# Reading a thioredoxin surface through antibody mutations

A tryptophan sits in a loop of our target, with a phenylalanine just before it and an arginine just after. The target is a thioredoxin family protein from Demequina, possibly one domain of it, and the binder is an antibody Fv. Nothing here has been assayed: a model predicts every structure and every effect on binding.

Target sequence: MAPRVSLLVRAGCHLCADARALVEQECATADVDWREVDVDAHERLAERFGDEVPVVIVDQQVVGFWRIDPARLRAALQAGPGSVHA

Starting design: VH: EVQLVESGGGLVQPGGSLRLSCAASGFTISSYVMHWVRQAPGKGLEWVASIKSSLGVTSYADSVKGRFTISADTSKNTAYLQMNSLRAEDTAVYYCARNGKRKYDSSGYRGSPPLEYWGQGTLVTVSS VL: DIQMTQSPSSLSASVGDRVTITCRASQSIYSDLAWYQQKPGKAPKLLIYSASSLQSGVPSRFSGSRSGTDFTLTISSLQPEDFATYYCQQYVYEHLTFGQGTKVEIK

Predicted structure:
């Protein structure tokens, strides 16, 4: 079963550490599982997302990229899976 | 050469609708964040909406949320702003703008400069 | 939303003067702050991004700096073509915010 939250990253991405810290903290607070995905391990992910890393995806929707707004991430986590017309 | 050409402005009554177009050339719009920024006569700049079409990400200023829709058509290399339920305070010159390319240094890349290129604007007047 | 308080609203200066314009953010925006120049009837032009990085083609008399949430645009020696309105703008997240602008006028 895939986690609700995926954090897409790339080596050499200086914003990715900040995004990781945020996702870790907010997901722990919300009791939501998450995973980190290296886009360069997947050719299709590197093509689609590589220039926008870090990218945060919640429930199959992109919530933010580059710098992630904590309020927007929190709102997505609180909405729950399958909530809202995606 | 990067060019952005806005069109579709005009005179419209309150409650009416209008669709603005931003025809882009010299780059592929899906590769960049595209924006609409407006300026009421004699006033400052106000951000309206943004789209990163390749990611399906849009954002809106609170003043227009629910009334305006930003979209992009990659086949025409054109961004749009659909404006519904127009009000007098929506009267402004509407600019289309594009972010700059992502920048890199020895520690990795840093993000992109905002609003690097601008069109010349199109005037929307909402009046009875 | 993050509010940007820009000052002064206007100033009068002579060619050759050193001009300083400030912007203050209502919360941390890191260094994600840009400065724009706008002349009457024209679209704005990007001058500075990342608080202090000079945009390509912009004269070196323009510089930007940051101290916490306070940001400064400096024109070291004002030229005739620099009489314009200047705006700061934060771009931390998805919602962008401009300052209200500073009109620089000939004395």
């Amino acid at each position: 079963m895939a986690p609700r939250v995926s954090l897409l990253v790339r080596a050499g991405c200086h914003l990715c550490a900040d995004a990781r810290a945020l996702v870790e903290q907010e997901c722990a607070t919300a009791d939501v599982d998450w995973r980190e995905v290296d886009v360069d391990a997947h050719e299709r992910l590197a093509e689609r997302f590589g220039d926008e890393v870090p990218v945060v995806i919640v429930d199959q929707q992109v919530v933010g990229f580059w710098r992630i707004d904590p309020a927007r991430l929190r709102a997505a986590l609180q909405a729950g899976p399958g909530s809202v017309h995606a | 050469e990067v060019q952005l050409v806005e069109s579709g402005g005009g005179l419209v009554q309150p409650g009416g609708s209008l669709r603005l177009s931003c025809a882009a050339s010299g780059f592929t719009i899906s590769s960049y964040v595209m924006h609409w920024v407006r300026q009421a006569p004699g006033k400052g700049l106000e951000w309206v909406a943004s789209i990163k079409s390749s990611l399906g990400v849009t954002s809106y200023a609170d003043s227009v949320k629910g009334r305006f829709t930003i979209s992009a058509d990659t086949s025409k290399n054109t961004a749009y702003l659909q404006m519904n339920s127009l009000r007098a305070e929506d009267t402004a010159v509407y600019y289309c703008a594009r972010n700059g390319k992502r920048k890199y240094d020895s520690s990795g890349y840093r993000g992109s400069p905002p609003l690097e290129y601008w069109g010349q604007g199109t005037l929307v007047t909402v009046s009875s | 939303d993050i509010q940007m308080t820009q000052s002064p609203s206007s100033l009068s200066a002579s060619v050759g003067d050193r001009v300083t314009i400030t912007c203050r953010a209502s919360q941390s925006i890191y260094s994600d702050l840009a400065w724009y120049q706008q002349k009457p009837g024209k679209a704005p032009k990007l001058l500075i991004y990342s608080a202090s990085s000079l945009q390509s083609g912009v004269p070196s008399r323009f510089s930007g700096s940051r101290s916490g949430t306070d940001f400064t645009l400096t024109i070291s020696s004002l030229q005739p073509e620099d009489f314009a309105t200047y705006y700061c703008q934060q771009y931390v997240y998805e919602h962008l915010t401009f300052g209200q602008g500073t009109k620089v006028e000939i004395k």

H: and L: mark the antibody's heavy and light chains, and unprefixed residues belong to the target. Numbering runs sequentially along each chain. Each variant is built on and compared with the working design, the best so far.

## 1. H:L55R

Q: What does arginine do in place of H:Leu55 in CDR-H2?

A: It is predicted to be very harmful. The leucine lies against Phe49, Glu52 and Phe65, whereas the variant has no reliable pose. Arginine could in principle pair with Glu52, but its charged tip probably suits this largely aromatic patch poorly.

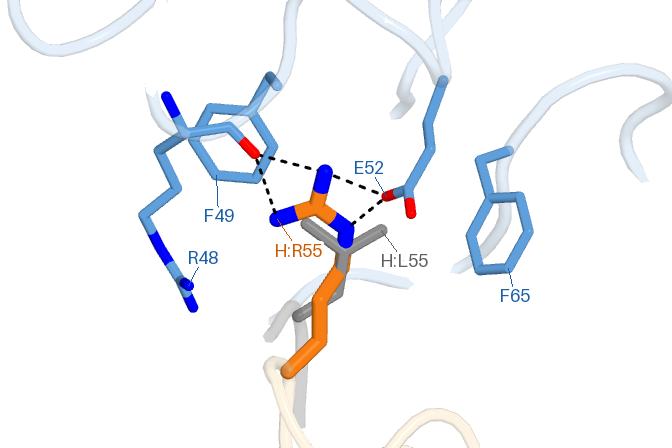
H:L55R beside Arg48, Phe49, Glu52 and Phe65, with the old side chain gray, the new one orange and target residues blue. Throughout, dashed lines are the polar contacts of just the one model drawn; the text goes by what most predictions agree on, which may be fewer bonds.

## 2. H:G108L and L:Y30G

Q: What if CDR-H3 gains a leucine while CDR-L1 loses a tyrosine?

A: The variant underperforms badly in silico. H:Gly108 only grazes Gly12 and His14, while L:Tyr30 rests against Arg67. With both changed, the model cannot place the antibody with confidence. Crowding from the leucine or loss of the ring could be responsible.

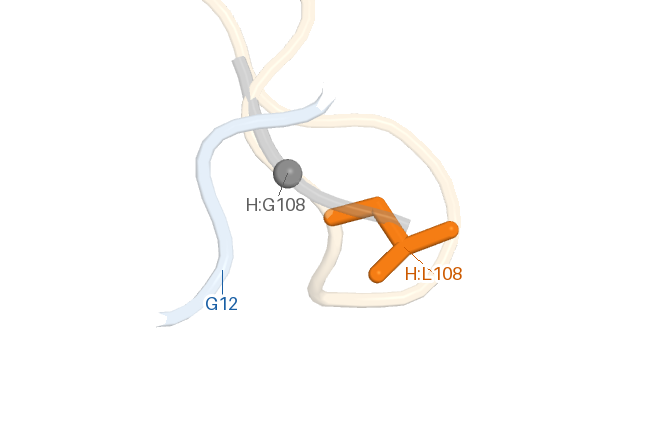
H:G108L near Gly12.

## 3. H:S107G and L:Y93G

Q: How does the antibody fare with these glycines in CDR-H3 and CDR-L3?

A: The calculation strongly disfavors them. H:Ser107 merely brushes Gly12 and His14, but L:Tyr93 spans Arg67, Ile68, Asp69 and Pro70. Neither glycine keeps a stable contact. Losing the broad tyrosine surface is the likelier cause, though the mutations are not tested separately.

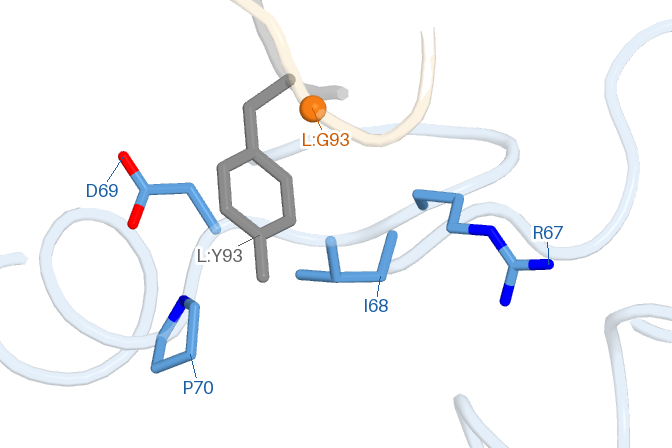
L:Y93G beside Arg67, Ile68, Asp69 and Pro70.

## 4. H:L55S

Q: What about a small, polar residue at H:55?

A: Serine is predicted to do great harm. Leucine's contacts with Phe49, Glu52 and Phe65 give way to an uncertain pose. Since long arginine and short serine both fare poorly, the patch appears to need nonpolar bulk.

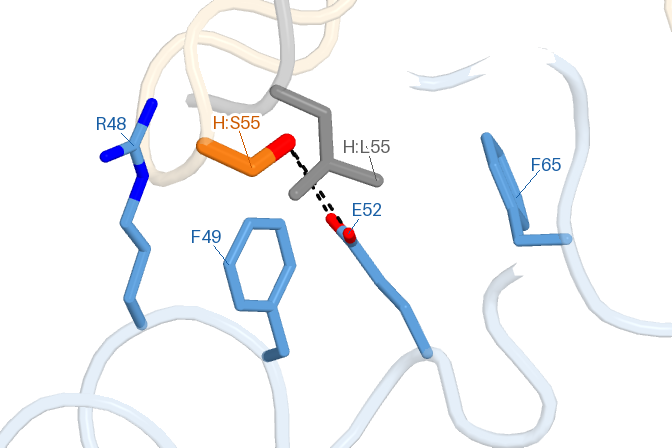
H:L55S among Arg48, Phe49, Glu52 and Phe65.

## 5. H:Y109F and L:D32I

Q: What follows from removing a CDR-H3 hydroxyl and a CDR-L1 charge?

A: The pair underperforms by a wide margin in silico. H:Tyr109 skims Gly12, His14, Asp51 and Val53, and L:Asp32 forms a salt bridge with Arg67. No trustworthy pose emerges for the variant. Isoleucine cannot balance arginine's charge, a plausible cause, although the missing hydroxyl may matter too.

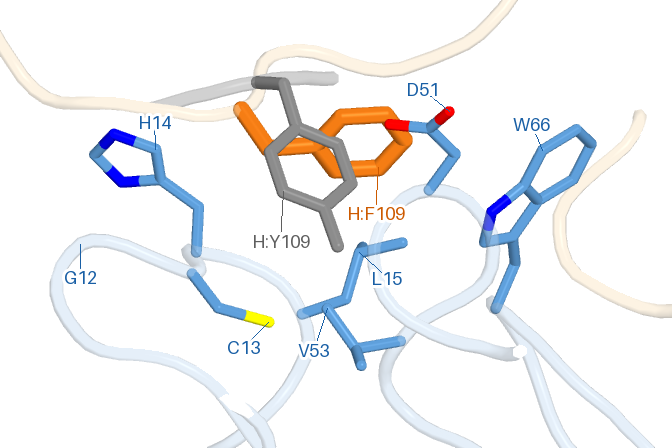
H:Y109F with nearby residues including Gly12, His14, Asp51 and Val53.

## 6. H:R110Y and L:E94M

Q: How do tyrosine in CDR-H3 and methionine in CDR-L3 compare with the charged originals?

A: They are favored by the calculation, and this variant becomes the working design. H:Tyr110 leans on His14, as the arginine did. L:Glu94 had a salt bridge with Arg72 but sat near the like-charged Asp69; methionine instead meets Phe65. H:Pro113 also gains contact with Trp66. Trading a conflicted charge for nonpolar packing may help, but this pair cannot assign the credit.

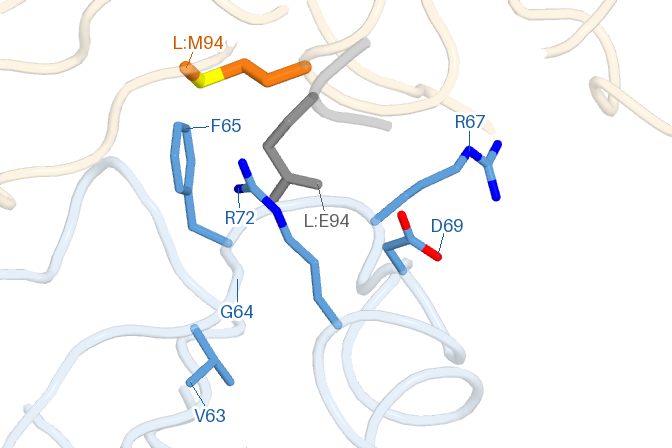
L:E94M near Phe65, Arg67, Asp69 and Arg72.

## 7. H:R102G

Q: What happens when this CDR-H3 arginine loses its side chain?

A: The mutation is predicted to be harmless, with no clear gain, so the arginine stays. In the working design, H:Arg102 hydrogen-bonds to the Val53 backbone and lies along Trp66. Glycine makes no lasting contact, and H:Pro113 leaves Trp66 too. The contacts do not explain why this costs so little.

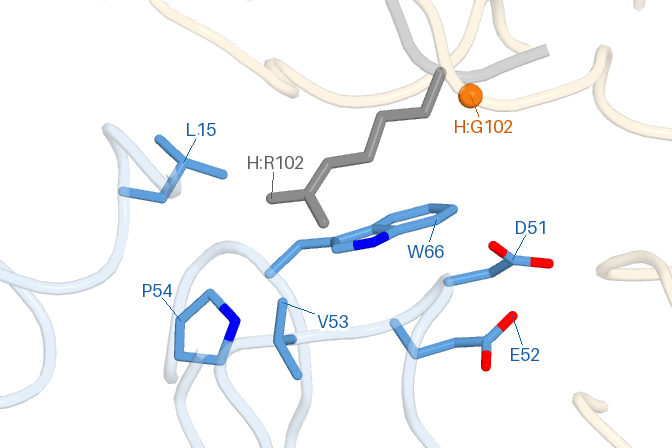
H:R102G with neighbors including Asp51, Val53 and Trp66.

## 8. H:S54Y and L:V92Q

Q: What do larger side chains at these CDR-H2 and CDR-L3 positions bring?

A: The calculation disfavors them heavily. Tyrosine turns serine's light touch on Arg48 into real packing, while glutamine, like valine, hardly reaches Arg67. Meanwhile, H:Val33 and H:Pro113 both lose Trp66. The new contact may come at the expense of the fit around the tryptophan.

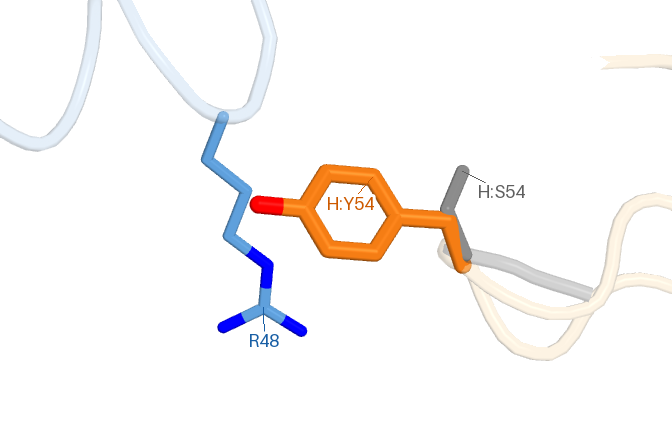
H:S54Y next to Arg48.

## 9. H:R102F

Q: How does an aromatic ring fare at H:102?

A: It is predicted to be severely harmful. Arginine's contacts with Val53 and Trp66 are replaced by no dependable pose at all. Because glycine is tolerated, the trouble is probably fitting a rigid ring here, more than losing the arginine.

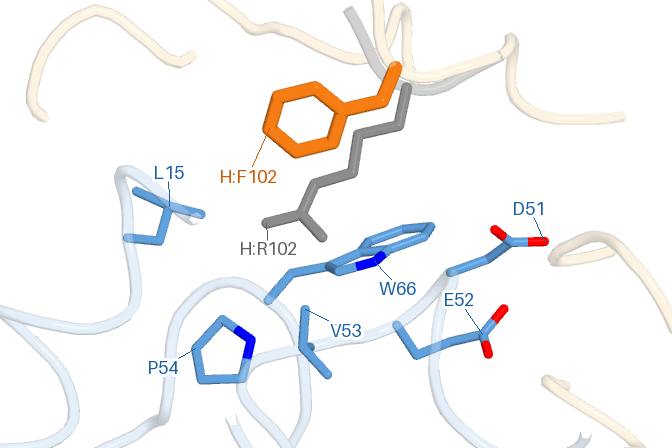
H:R102F laid onto the earlier design's pose, near Leu15, Asp51, Val53 and Trp66.

## 10. H:V33S and H:Y110S

Q: What do serines do at these CDR-H1 and CDR-H3 positions?

A: The variant underperforms in silico. H:Val33 nestles against Phe65 and Trp66, whereas serine just brushes Phe65. At H:110, tyrosine's contact with His14 gives way to a faint touch on Leu15. Both mutations remove packing surface, so either could explain the drop.

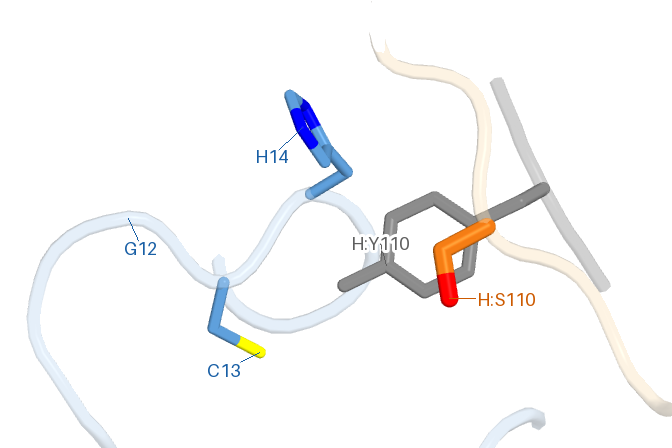
H:Y110S beside Gly12, Cys13 and His14.

## 11. H:S31W and L:D32S

Q: What comes of tryptophan in CDR-H1 together with serine in CDR-L1?

A: A large predicted harm. H:Trp31 only grazes Glu52, like the serine before it, and L:Ser32 gives up the salt bridge to Arg67. H:Arg102 gains a hydrogen bond to the Gly50 backbone, but H:Pro113 loses Trp66. Both variants lacking L:Asp32 fare poorly, which suggests its charge matters, though each carries another mutation.

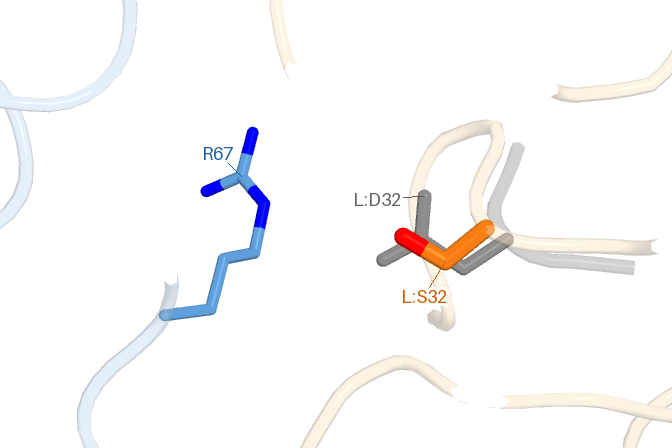
L:D32S beside Arg67.

## 12. H:T58P

Q: What is the effect of proline at this CDR-H2 position?

A: It is disfavored by the calculation. The backbone of H:Thr58 hydrogen-bonds to Arg72, which proline scarcely touches. Proline restricts backbone geometry and may pull the chain out of position for that bond.

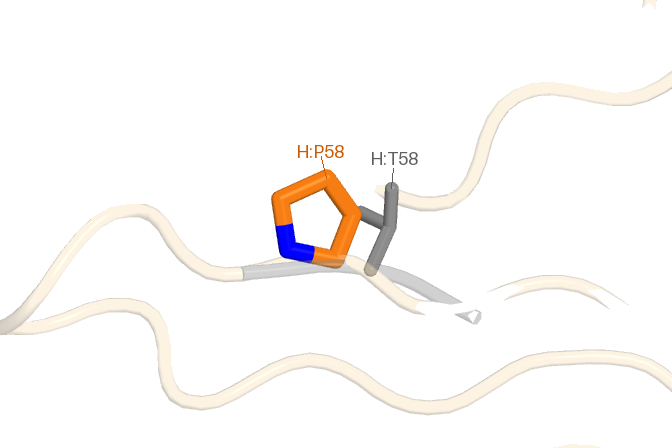
H:T58P, with no target residue close enough to draw.

## 13. H:Y110R

Q: What if H:110 returns to arginine?

A: The reversal is predicted to be harmless, about level with the working design, which keeps its tyrosine. Contact with His14 is exchanged for a hydrogen bond from the residue's backbone to Arg67. This variant is the starting design plus L:E94M, so the methionine probably accounts for most of the gain in variant 6.

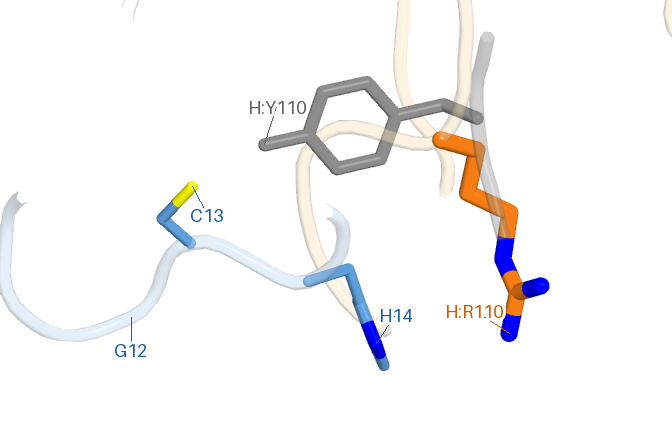
H:Y110R near Gly12, Cys13 and His14.

## 14. H:N99R

Q: How does a longer, charged side chain fare at the base of CDR-H3?

A: It outperforms in silico and joins the working design. Asparagine hardly reaches Trp66, while arginine lies against it. L:Val92 also settles onto Arg67, and L:Tyr93 loses Pro70. Arginine's reach and flat, positive tip suit an aromatic ring, which may explain the gain.

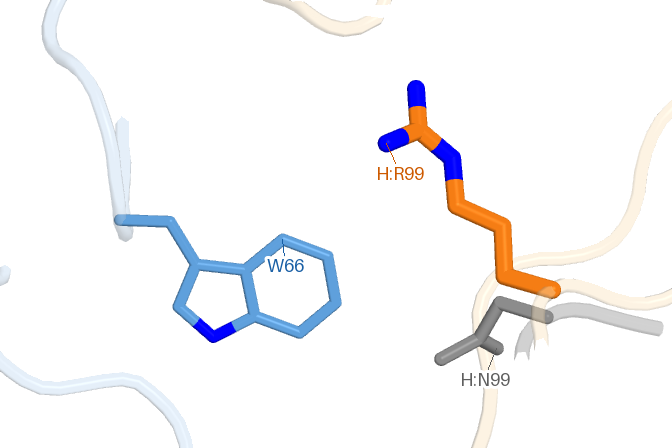
H:N99R beside Trp66.

## 15. H:Y109T and H:P113V

Q: What do these β-branched residues do in CDR-H3?

A: They underperform sharply in silico. H:Tyr109 skims Cys13 and His14, and threonine retains only a slight touch on His14. Valine loses proline's contact with Trp66. That loss alone seems insufficient, since variant 7 tolerates it, so a change in loop shape may contribute.

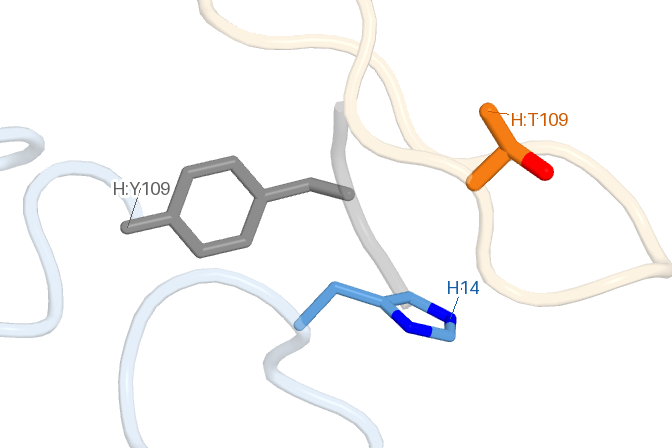
H:Y109T near His14, with the old binder laid onto the new pose.

## 16. H:G108S and H:S112G

Q: What if a glycine and a serine trade places within CDR-H3?

A: The swap is predicted to be helpful and is carried forward. H:Ser108 loses glycine's faint contacts with Gly12 and His14, while H:Gly112 still brushes Trp66 but no longer Arg67. The gains lie elsewhere: H:Arg102 meets Leu15, and H:Tyr104 rests against Arg10 while its backbone hydrogen-bonds to Asp51. Moving the flexible glycine may let the loop settle differently, though neither mutation is isolated.

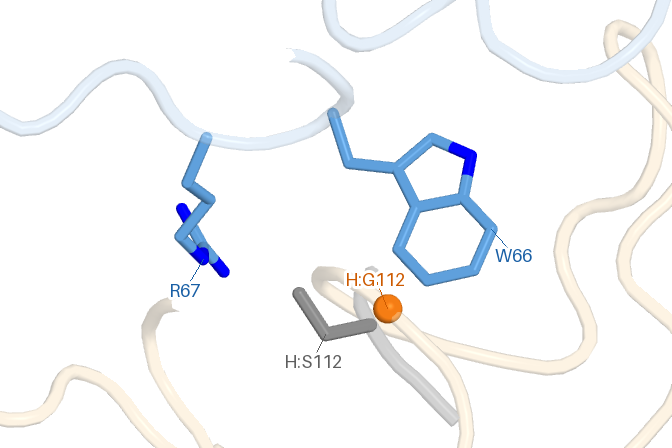
H:S112G near Trp66 and Arg67.

## The resulting design

Variant 16 is the best overall, carrying H:N99R, H:G108S, H:R110Y, H:S112G and L:E94M. It far outperforms the starting design in silico, and its interface is modelled with confidence.

Final design: VH: EVQLVESGGGLVQPGGSLRLSCAASGFTISSYVMHWVRQAPGKGLEWVASIKSSLGVTSYADSVKGRFTISADTSKNTAYLQMNSLRAEDTAVYYCARRGKRKYDSSSYYGGPPLEYWGQGTLVTVSS VL: DIQMTQSPSSLSASVGDRVTITCRASQSIYSDLAWYQQKPGKAPKLLIYSASSLQSGVPSRFSGSRSGTDFTLTISSLQPEDFATYYCQQYVYMHLTFGQGTKVEIK

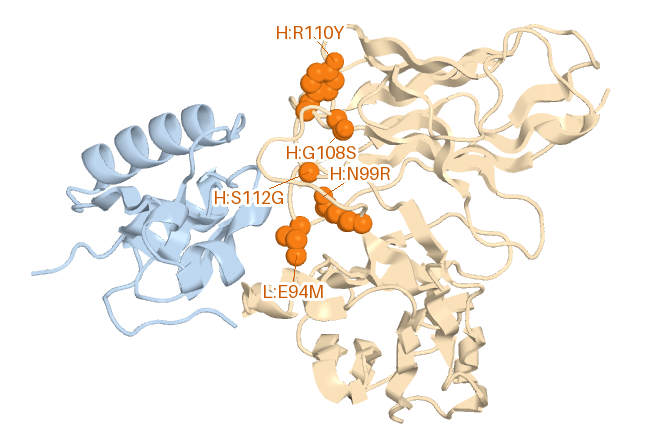
The whole final complex, with the target pale blue, the binder pale orange and side chains that differ from the start as orange spheres.

## What this target wants

The predictions favor nonpolar cover for Phe65 and Trp66. H:Leu55, H:Val57 and L:Met94 surround Phe65, H:Pro113 meets Trp66, and H:Val33 touches both. The clearest evidence is for leucine at H:55 and methionine over glutamate at L:94. Arginine is also favored at H:99, although its Trp66 contact is not prominent in the final model.

Around Arg67, the predictions point to an acid at L:32 and aromatic rings at L:30 and L:93, on evidence from paired mutations only. H:Lys52 keeps its salt bridge to Glu52 but is untested.

CDR-H3 reaches Asp51, His14 and Arg67 partly through backbone hydrogen bonds, so its shape probably matters. Serine at H:108 with glycine at H:112 is favored, and H:110 accepts tyrosine or arginine.

The calculations argue against arginine or serine at H:55, proline at H:58 and phenylalanine at H:102. More tentatively, they warn against added bulk at H:54 and against removing the side chains that hold Arg67.